A glycine in one helix of the target, a DUF732 domain-containing protein from Actinomycetes, is the most distinctive residue of the site considered here. Having no side chain, it leaves open surface among neighbouring alanines, a leucine and a phenylalanine. Charged residues and a proline-rich loop border this nonpolar patch, and the binder set against it is a helical minibinder of 85 residues.

Target sequence: MNMVKLFLAAIWATTLIGMAGVARADDDPRDAAFLQALQEVGITYPSADRVIASGKAVCSYMAGGHSPNATVQMVAEENPELSPDQALQFVDLARGAYCPLPPMGGGGGG

Starting design: SLKDELKMMEKMSKKELSANSGYLIILTSLISQQLSQKEKEKAFTIMAKKLKKYAKEDPNIYSIHKFLLSIMKKNGVKIPKELKN

Computed backbone of the complex, before any changes:
């Protein structure tokens, strides 16, 4: 039924591209940690499954050779409701959750 | 394992801690989600001691430390006075 409340769901229903995966939040502690971190920094999301898929897509996008800046820009363009700082935080958290990192000596993000 | 990741964090230099904020935030959340209350308290205290050492000098480490303290409070973990800012 179309009620005043539909605007909360409709805006977010089409966000965050990269839904090729069938990976789900079920029993994956890294997915749960990603969601908790997003909530703590104030990033809202329309569904857990979509935002998890988007976080994994961030990592895949960067592994395909795209720079961190290009990735943040892509996230911001696809999700205009995020502030520029929130888009950066999203990418930073997604990298921490899903990308293999050389946390020692690698340093370099930017 | 989380214990291996915690040991890796303990070996990180100041610069490595500063450069890996997203990872450290996720590690904090993983500990919150997976460990028993007793093990959470132990792990969070170890992390807080490490981060506090550098928090005055490094704004990125300060931010990670504040996030950790917030999670500790939400999980009912007592924060010793020397670890608060």
């Amino acid at each position: 039924m179309n009620m005043v409340k539909l605007f909360l769901a409709a805006i977010w229903a089409t966000t965050l591209i990269g839904m090729a995966g069938v990976a789900r939040a079920d029993d994956d502690p890294r997915d749960a940690a990603f969601l908790q971190a997003l909530q703590e920094v104030g990033i809202t999301y329309p569904s857990a499954d979509r935002v998890i898929a988007s976080g994994k897509a961030v990592c895949s996008y960067m592994a395909g050779g795209h720079s961190p800046n290009a990735t943040v820009q892509m996230v911001a363009e696809e999700n205009p409701e995020l502030s520029p700082d929130q888009a950066l935080q999203f990418v930073d958290l997604a990298r921490g959750a899903y990308c293999p990192l050389p946390p020692m000596g690698g340093g370099g993000g930017g | 394992s989380l214990k291996d990741e915690l040991k890796m964090m303990e070996k990180m230099s100041k610069k490595e801690l500063s450069a890996n904020s997203g990872y450290l935030i996720i590690l904090t959340s993983l500990i919150s989600q997976q460990l028993s209350q007793k093990e959470k308290e132990k792990a969070f205290t170890i992390m807080a001691k490490k981060l506090k050492k550098y928090a005055k000098e490094d704004p990125n480490i300060y931010s990670i430390h504040k996030f950790l303290l917030s999670i500790m409070k939400k999980n009912g973990v007592k924060i010793p006075k020397e670890l608060k800012n």

In the starting complex, binder helix 3 lies across the site, with its I26 against the glycine, G96, and against target A33, F34 and A97. One end of this helix meets target D92 and the other target P29. Binder helix 5 covers target E40, while helices 1 and 2 reach target R30 and M104, respectively. All structures and changes in binding described here come from computation, not experiment. Each mutant is made from, and compared with, the working design, meaning the best variant up to that point. Swaps always refer to binder residues.

The G22P mutant is predicted to bind far more weakly. Binder G22, near the start of helix 3, makes a backbone hydrogen bond to target D92, whereas proline merely rests against the aspartate. Binder S21 also loses its hydrogen bond to D92, and I26 its contact with target A33. Proline has no amide hydrogen to donate, and its ring probably hinders the close approach of the helix.

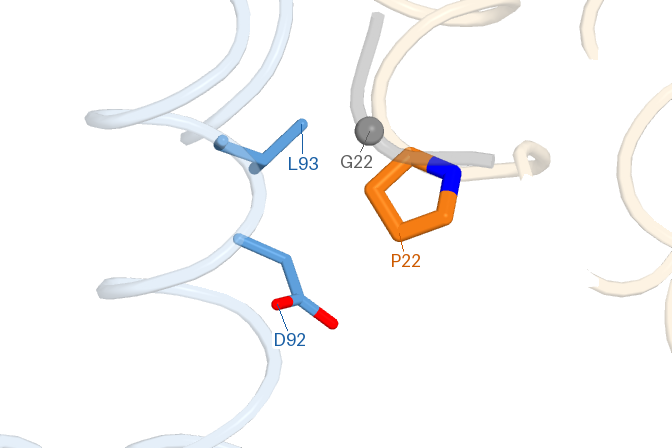
G22P beside target D92 and L93, with the old residue in gray, the new side chain in orange and the target's residues in blue. In every panel, a dashed line is a polar contact in that particular model; the text counts only contacts that most of the models share.

M8L/K11V leaves predicted binding essentially unchanged. Neither helix 1 position holds a steady contact with the target in this comparison, before or after the swaps, which may be why they matter so little. The starting sequence remains the working design.

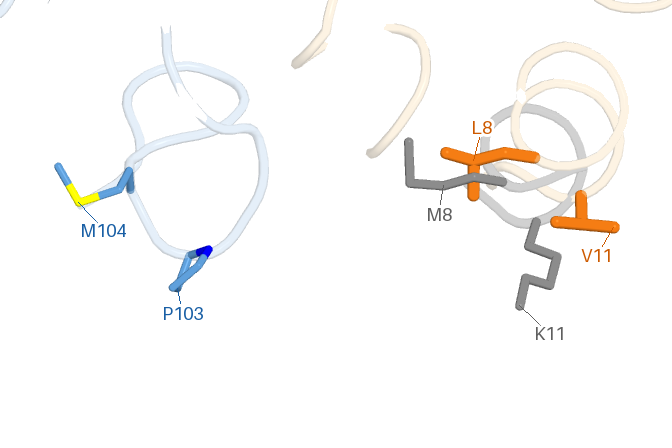
M8L and K11V, shown with target P103 and M104.

With I26R, the binder is predicted to bind much worse. The isoleucine occupies the patch formed by target A33, F34, G96 and A97, and the mutant can no longer be placed reliably on the target. A long, charged side chain is presumably a poor match for a surface that offers little to replace its surrounding water.

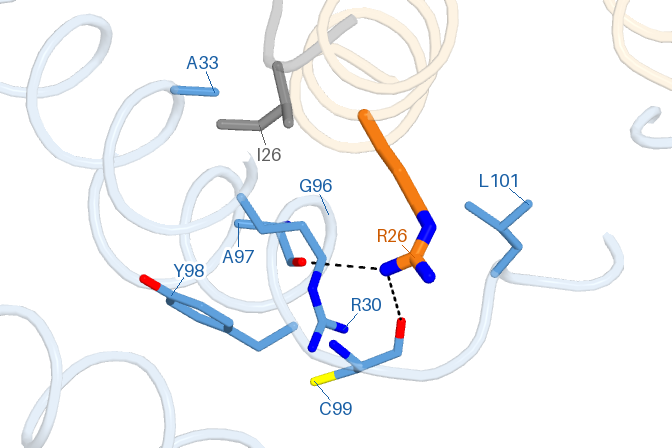
I26R among target residues including R30, A33, G96, A97 and L101.

G22S is predicted to bind more weakly. Serine touches target D92 and L93 but lacks the glycine's backbone hydrogen bond, and the bond from binder S21 to D92 disappears too. Farther away, binder S29 and K74 lose their packing against target Q36 and E40, respectively. Even a small side chain here seems to disturb how the binder sits.

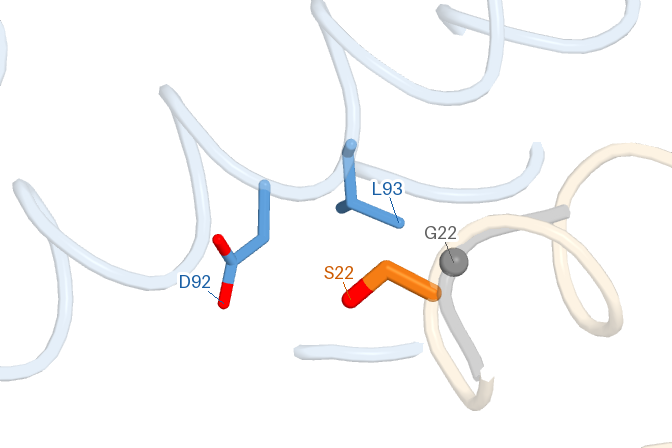
G22S next to target D92 and L93.

The I64A mutant is predicted to bind more tightly and becomes the working design. Position 64, in helix 5, has no persistent contact with the target as either isoleucine or alanine, so direct contacts do not explain the gain. An adjustment in the binder's own packing is one possibility.

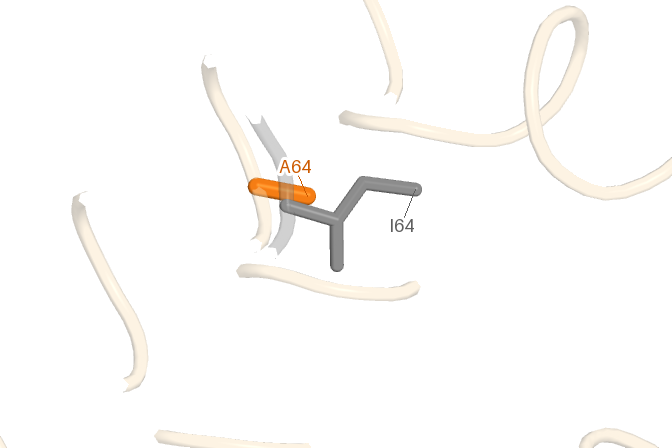
I64A, with no target residue near enough to be drawn.

For Y23M/S29L/I71S, predicted binding stays about level, and the swaps are not kept. In helix 3, M23 retains the tyrosine's contact with target L101 and adds G96, while L29 trades a hydrogen bond to target Q36 for broader packing over A33, Q36 and A37. In helix 5, S71 gives up the isoleucine's glancing contact with target Q36 and E40. Binder E16, Q33 and F67 also lose contacts, so gains and losses may cancel.

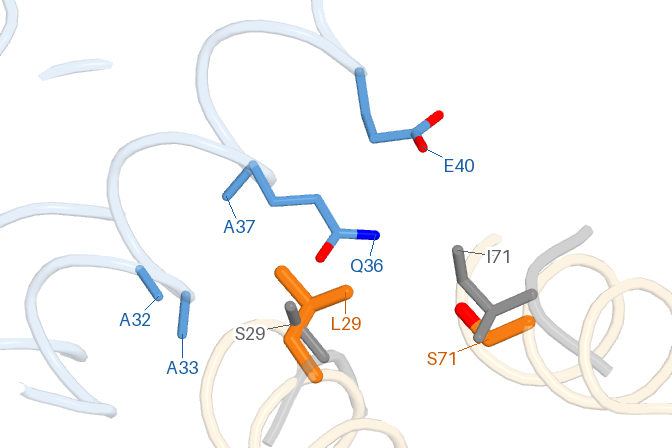
S29L and I71S, with target A32, A33, Q36, A37 and E40.

M8E/I26A is predicted to bind far worse. In the working design, M8 now lies against target L101 and M104, and I26 fills the central patch, but the mutant has no dependable bound arrangement. Glutamate brings charge to a nonpolar contact, and alanine probably leaves the patch underfilled. Either could be responsible, since the two swaps arrive together.

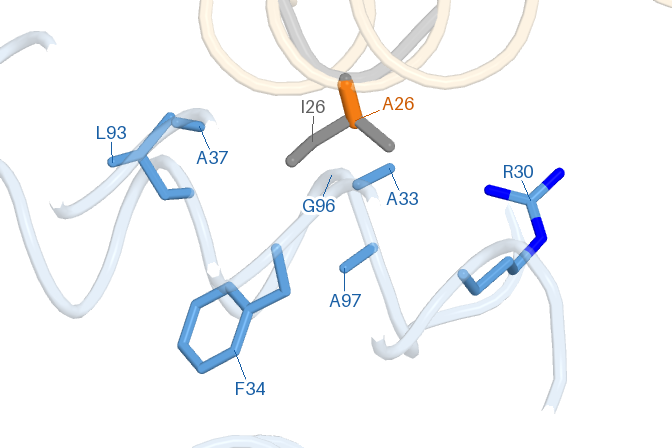
I26A laid onto the working design's pose, with target residues including A33, F34, G96 and A97.

The E5Y/Q34H mutant is predicted to bind worse. Binder E5, in helix 1, forms a salt bridge with target R30, which tyrosine gives up to lie against target L101. H34, in helix 3, touches target P29 as the glutamine does. The binder also shifts, and its E16 leaves target M104. Loss of the charge pair is a plausible cause, although the histidine may contribute.

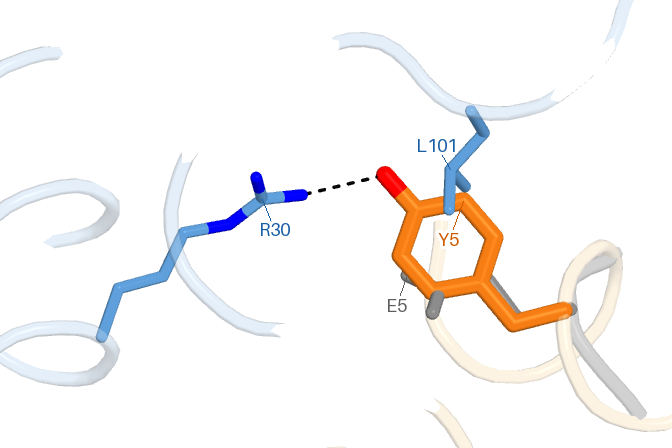
E5Y with target R30 and L101.

Y23R makes no appreciable difference to predicted binding and is not carried forward. Arginine keeps the tyrosine's contact with target L101 and also reaches M104. Its long aliphatic stem can apparently stand in for the aromatic ring against this loop.

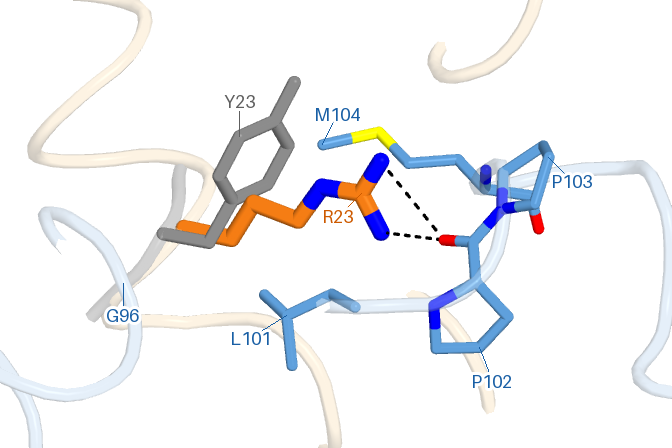
Y23R near target G96 and the loop from L101 to M104.

The L30W mutant is predicted to bind about as well as the working design, which stays as it is. Leucine, in helix 3, contacts target P29, R30 and A33, and tryptophan keeps P29 and R30 but not A33. Meanwhile binder I26 gains contact with target L93, and binder Q33 a hydrogen bond to the backbone of target A33. The larger ring seems to be accommodated without net benefit.

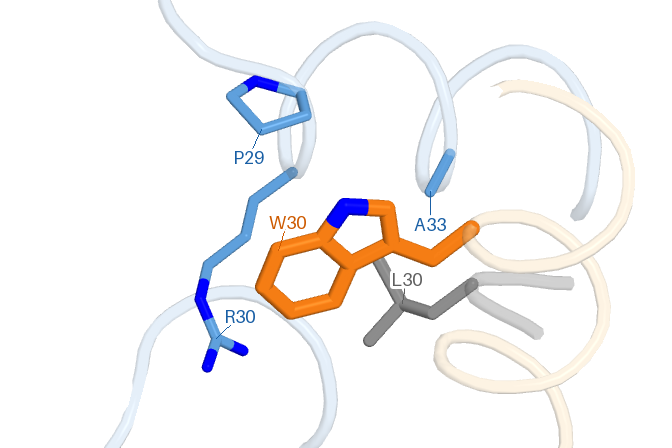
L30W against target P29, R30 and A33.

With E16I/Y23V/I25L, the design is predicted to bind much more weakly. The original residues rest on target M104, L101 and L93, respectively, and the mutant yields no trustworthy model of the complex. All the replacements are nonpolar, so the fault may lie in their shape, or in placing β-branched isoleucine and valine in helices. No single swap can be blamed.

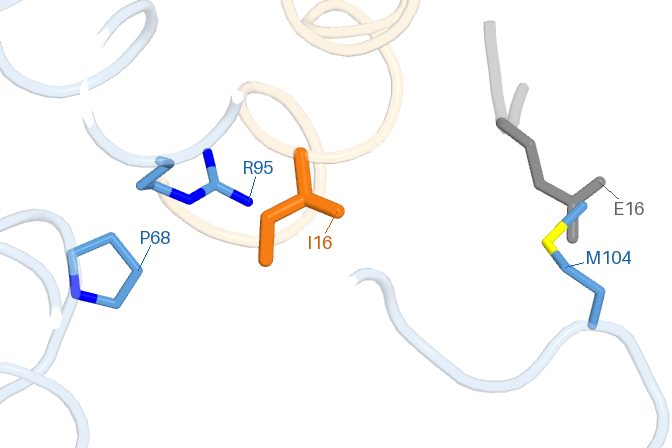
E16I laid onto the working design's pose, with target P68, R95 and M104.

A19D/G22N/L30D is predicted to bind far worse. Before the swaps, A19 in helix 2 grazes target R95, G22 bonds to target D92, and L30 covers target P29, R30 and A33. Afterwards the binder's position is too uncertain for contacts to be assigned. Crowding at position 22 and replacement of a packed leucine by a charge are both reasonable suspects.

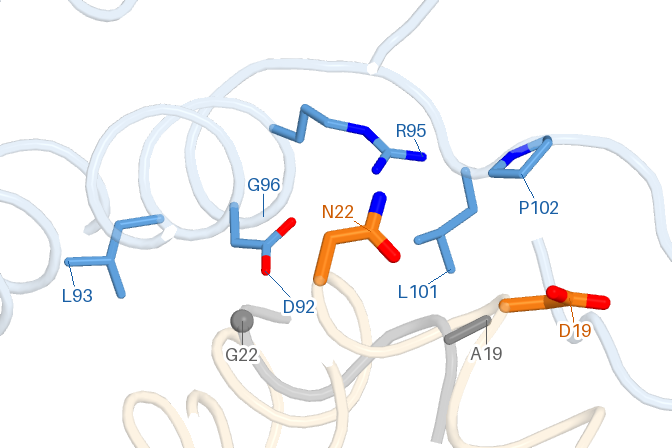
G22N and A19D, with target residues including D92, L93, R95 and G96.

The E16R/I25K mutant is predicted to bind better, and both swaps join I64A in the working design. K25, in helix 3, preserves the isoleucine's packing against target L93 and adds a salt bridge to D92. R16, in helix 2, only brushes target M104, against which the glutamate packs, and binder Q33 gains a hydrogen bond to the backbone of target A33. Lysine's hydrocarbon stem and charged tip suit a leucine beside an aspartate, though its contribution cannot be separated from the arginine's.

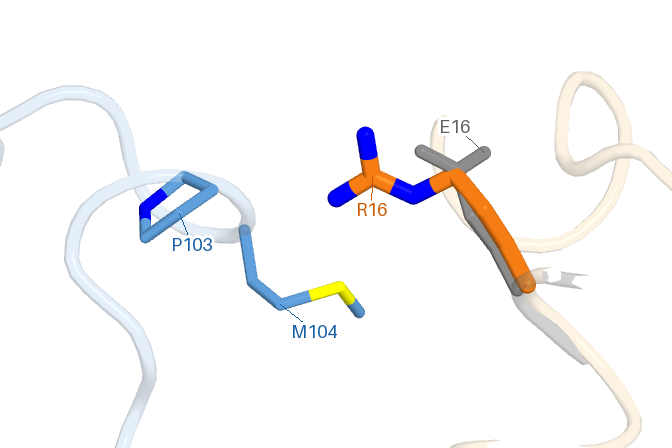
E16R beside target P103 and M104.

K25F/I26L/Q33F is predicted to bind far more weakly. These helix 3 swaps remove the charge that pairs with target D92, reshape the side chain on the central patch, and replace a glutamine that hydrogen bonds to target Q36 and the backbone of A32 and A33. No convincing docked structure emerges, so the damage cannot be apportioned, but added hydrophobicity alone appears insufficient.

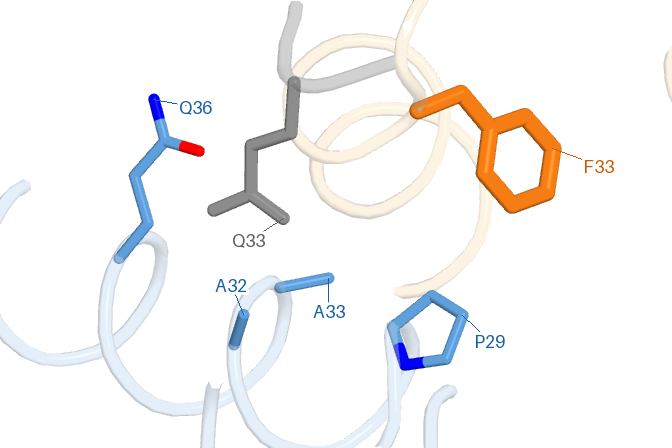
Q33F laid onto the working design's pose, with target P29, A32, A33 and Q36.

G22N, taken alone, is predicted to bind much worse. In place of the glycine's backbone bond, asparagine hydrogen bonds to target D92, including its backbone, and touches G96, while binder K74 gains packing against target E40. However, binder I26 loses target A33 and F34. As with proline and serine, a side chain at position 22 seems to unseat helix 3, at a cost that new local bonds do not repay.

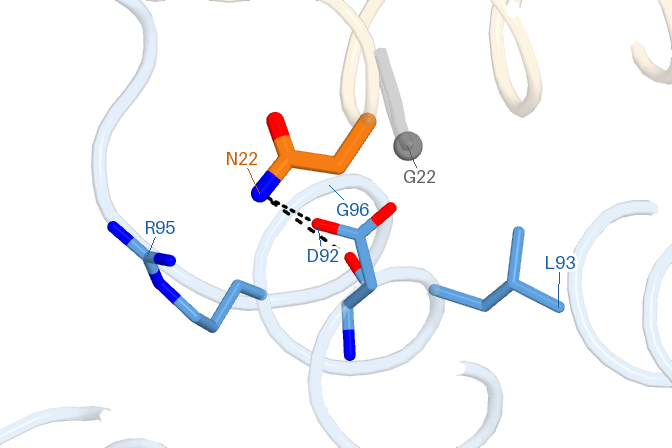
G22N with target D92, L93, R95 and G96.

The R16Y/Q33I/K56N mutant is predicted to bind more tightly, and its swaps are kept. Where arginine only skims target M104, Y16 lies against both P102 and M104 and hydrogen bonds to the P102 backbone. I33 gives up the glutamine's hydrogen bonds and packs against target A32 and A33, while binder S29 gains a hydrogen bond to target Q36. Position 56, in a loop, has no lasting target contact in either form. Better matching of nonpolar surfaces at positions 16 and 33 is a likely explanation, although no swap is tested alone.

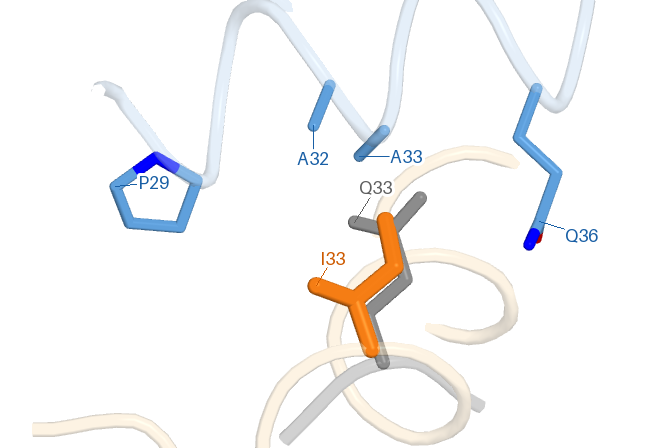
Q33I with target P29, A32, A33 and Q36.

This mutant is the best of the series. It differs from the start by E16Y/I25K/Q33I/K56N/I64A and is predicted to bind far better, with a confidently modelled interface.

Final design: SLKDELKMMEKMSKKYLSANSGYLKILTSLISIQLSQKEKEKAFTIMAKKLKKYANEDPNIYSAHKFLLSIMKKNGVKIPKELKN

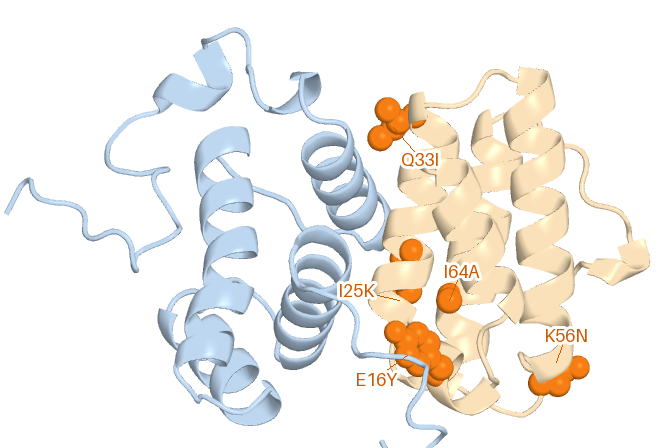
The whole final complex, with the target in pale blue, the binder in pale orange and the side chains that differ from the start as orange spheres.

For this target, the predictions favor a helix seated closely on the nonpolar patch, with isoleucine at binder position 26 over target A33, F34, G96 and A97, and glycine at binder position 22. Every mutant that alters either position is predicted to bind worse. Along the same helix, the best design places isoleucine at 33 against target A32 and A33, serine at 29 to bond with target Q36, and lysine at 25 against target L93. Neither the lysine's salt bridge nor the glycine's hydrogen bond to target D92 appears in the final model, so fit may matter more there than any particular bond. Binder position 23 accepts tyrosine or arginine, and position 30 leucine or tryptophan.

Around this core, the favored design has Y16 and M8 on the target's proline-rich loop, F67 over target A37, E40 and V41, and complementary charges at the rim, with binder E5 facing target R30 and binder K74 facing target E40. Alanine is preferred to isoleucine at binder position 64, for reasons the interface does not reveal. The predictions argue against a side chain at 22, a charge on the central patch and, less certainly, loss of the salt bridge to target R30. They also caution against adding peripheral contacts at the expense of the packing of binder I26.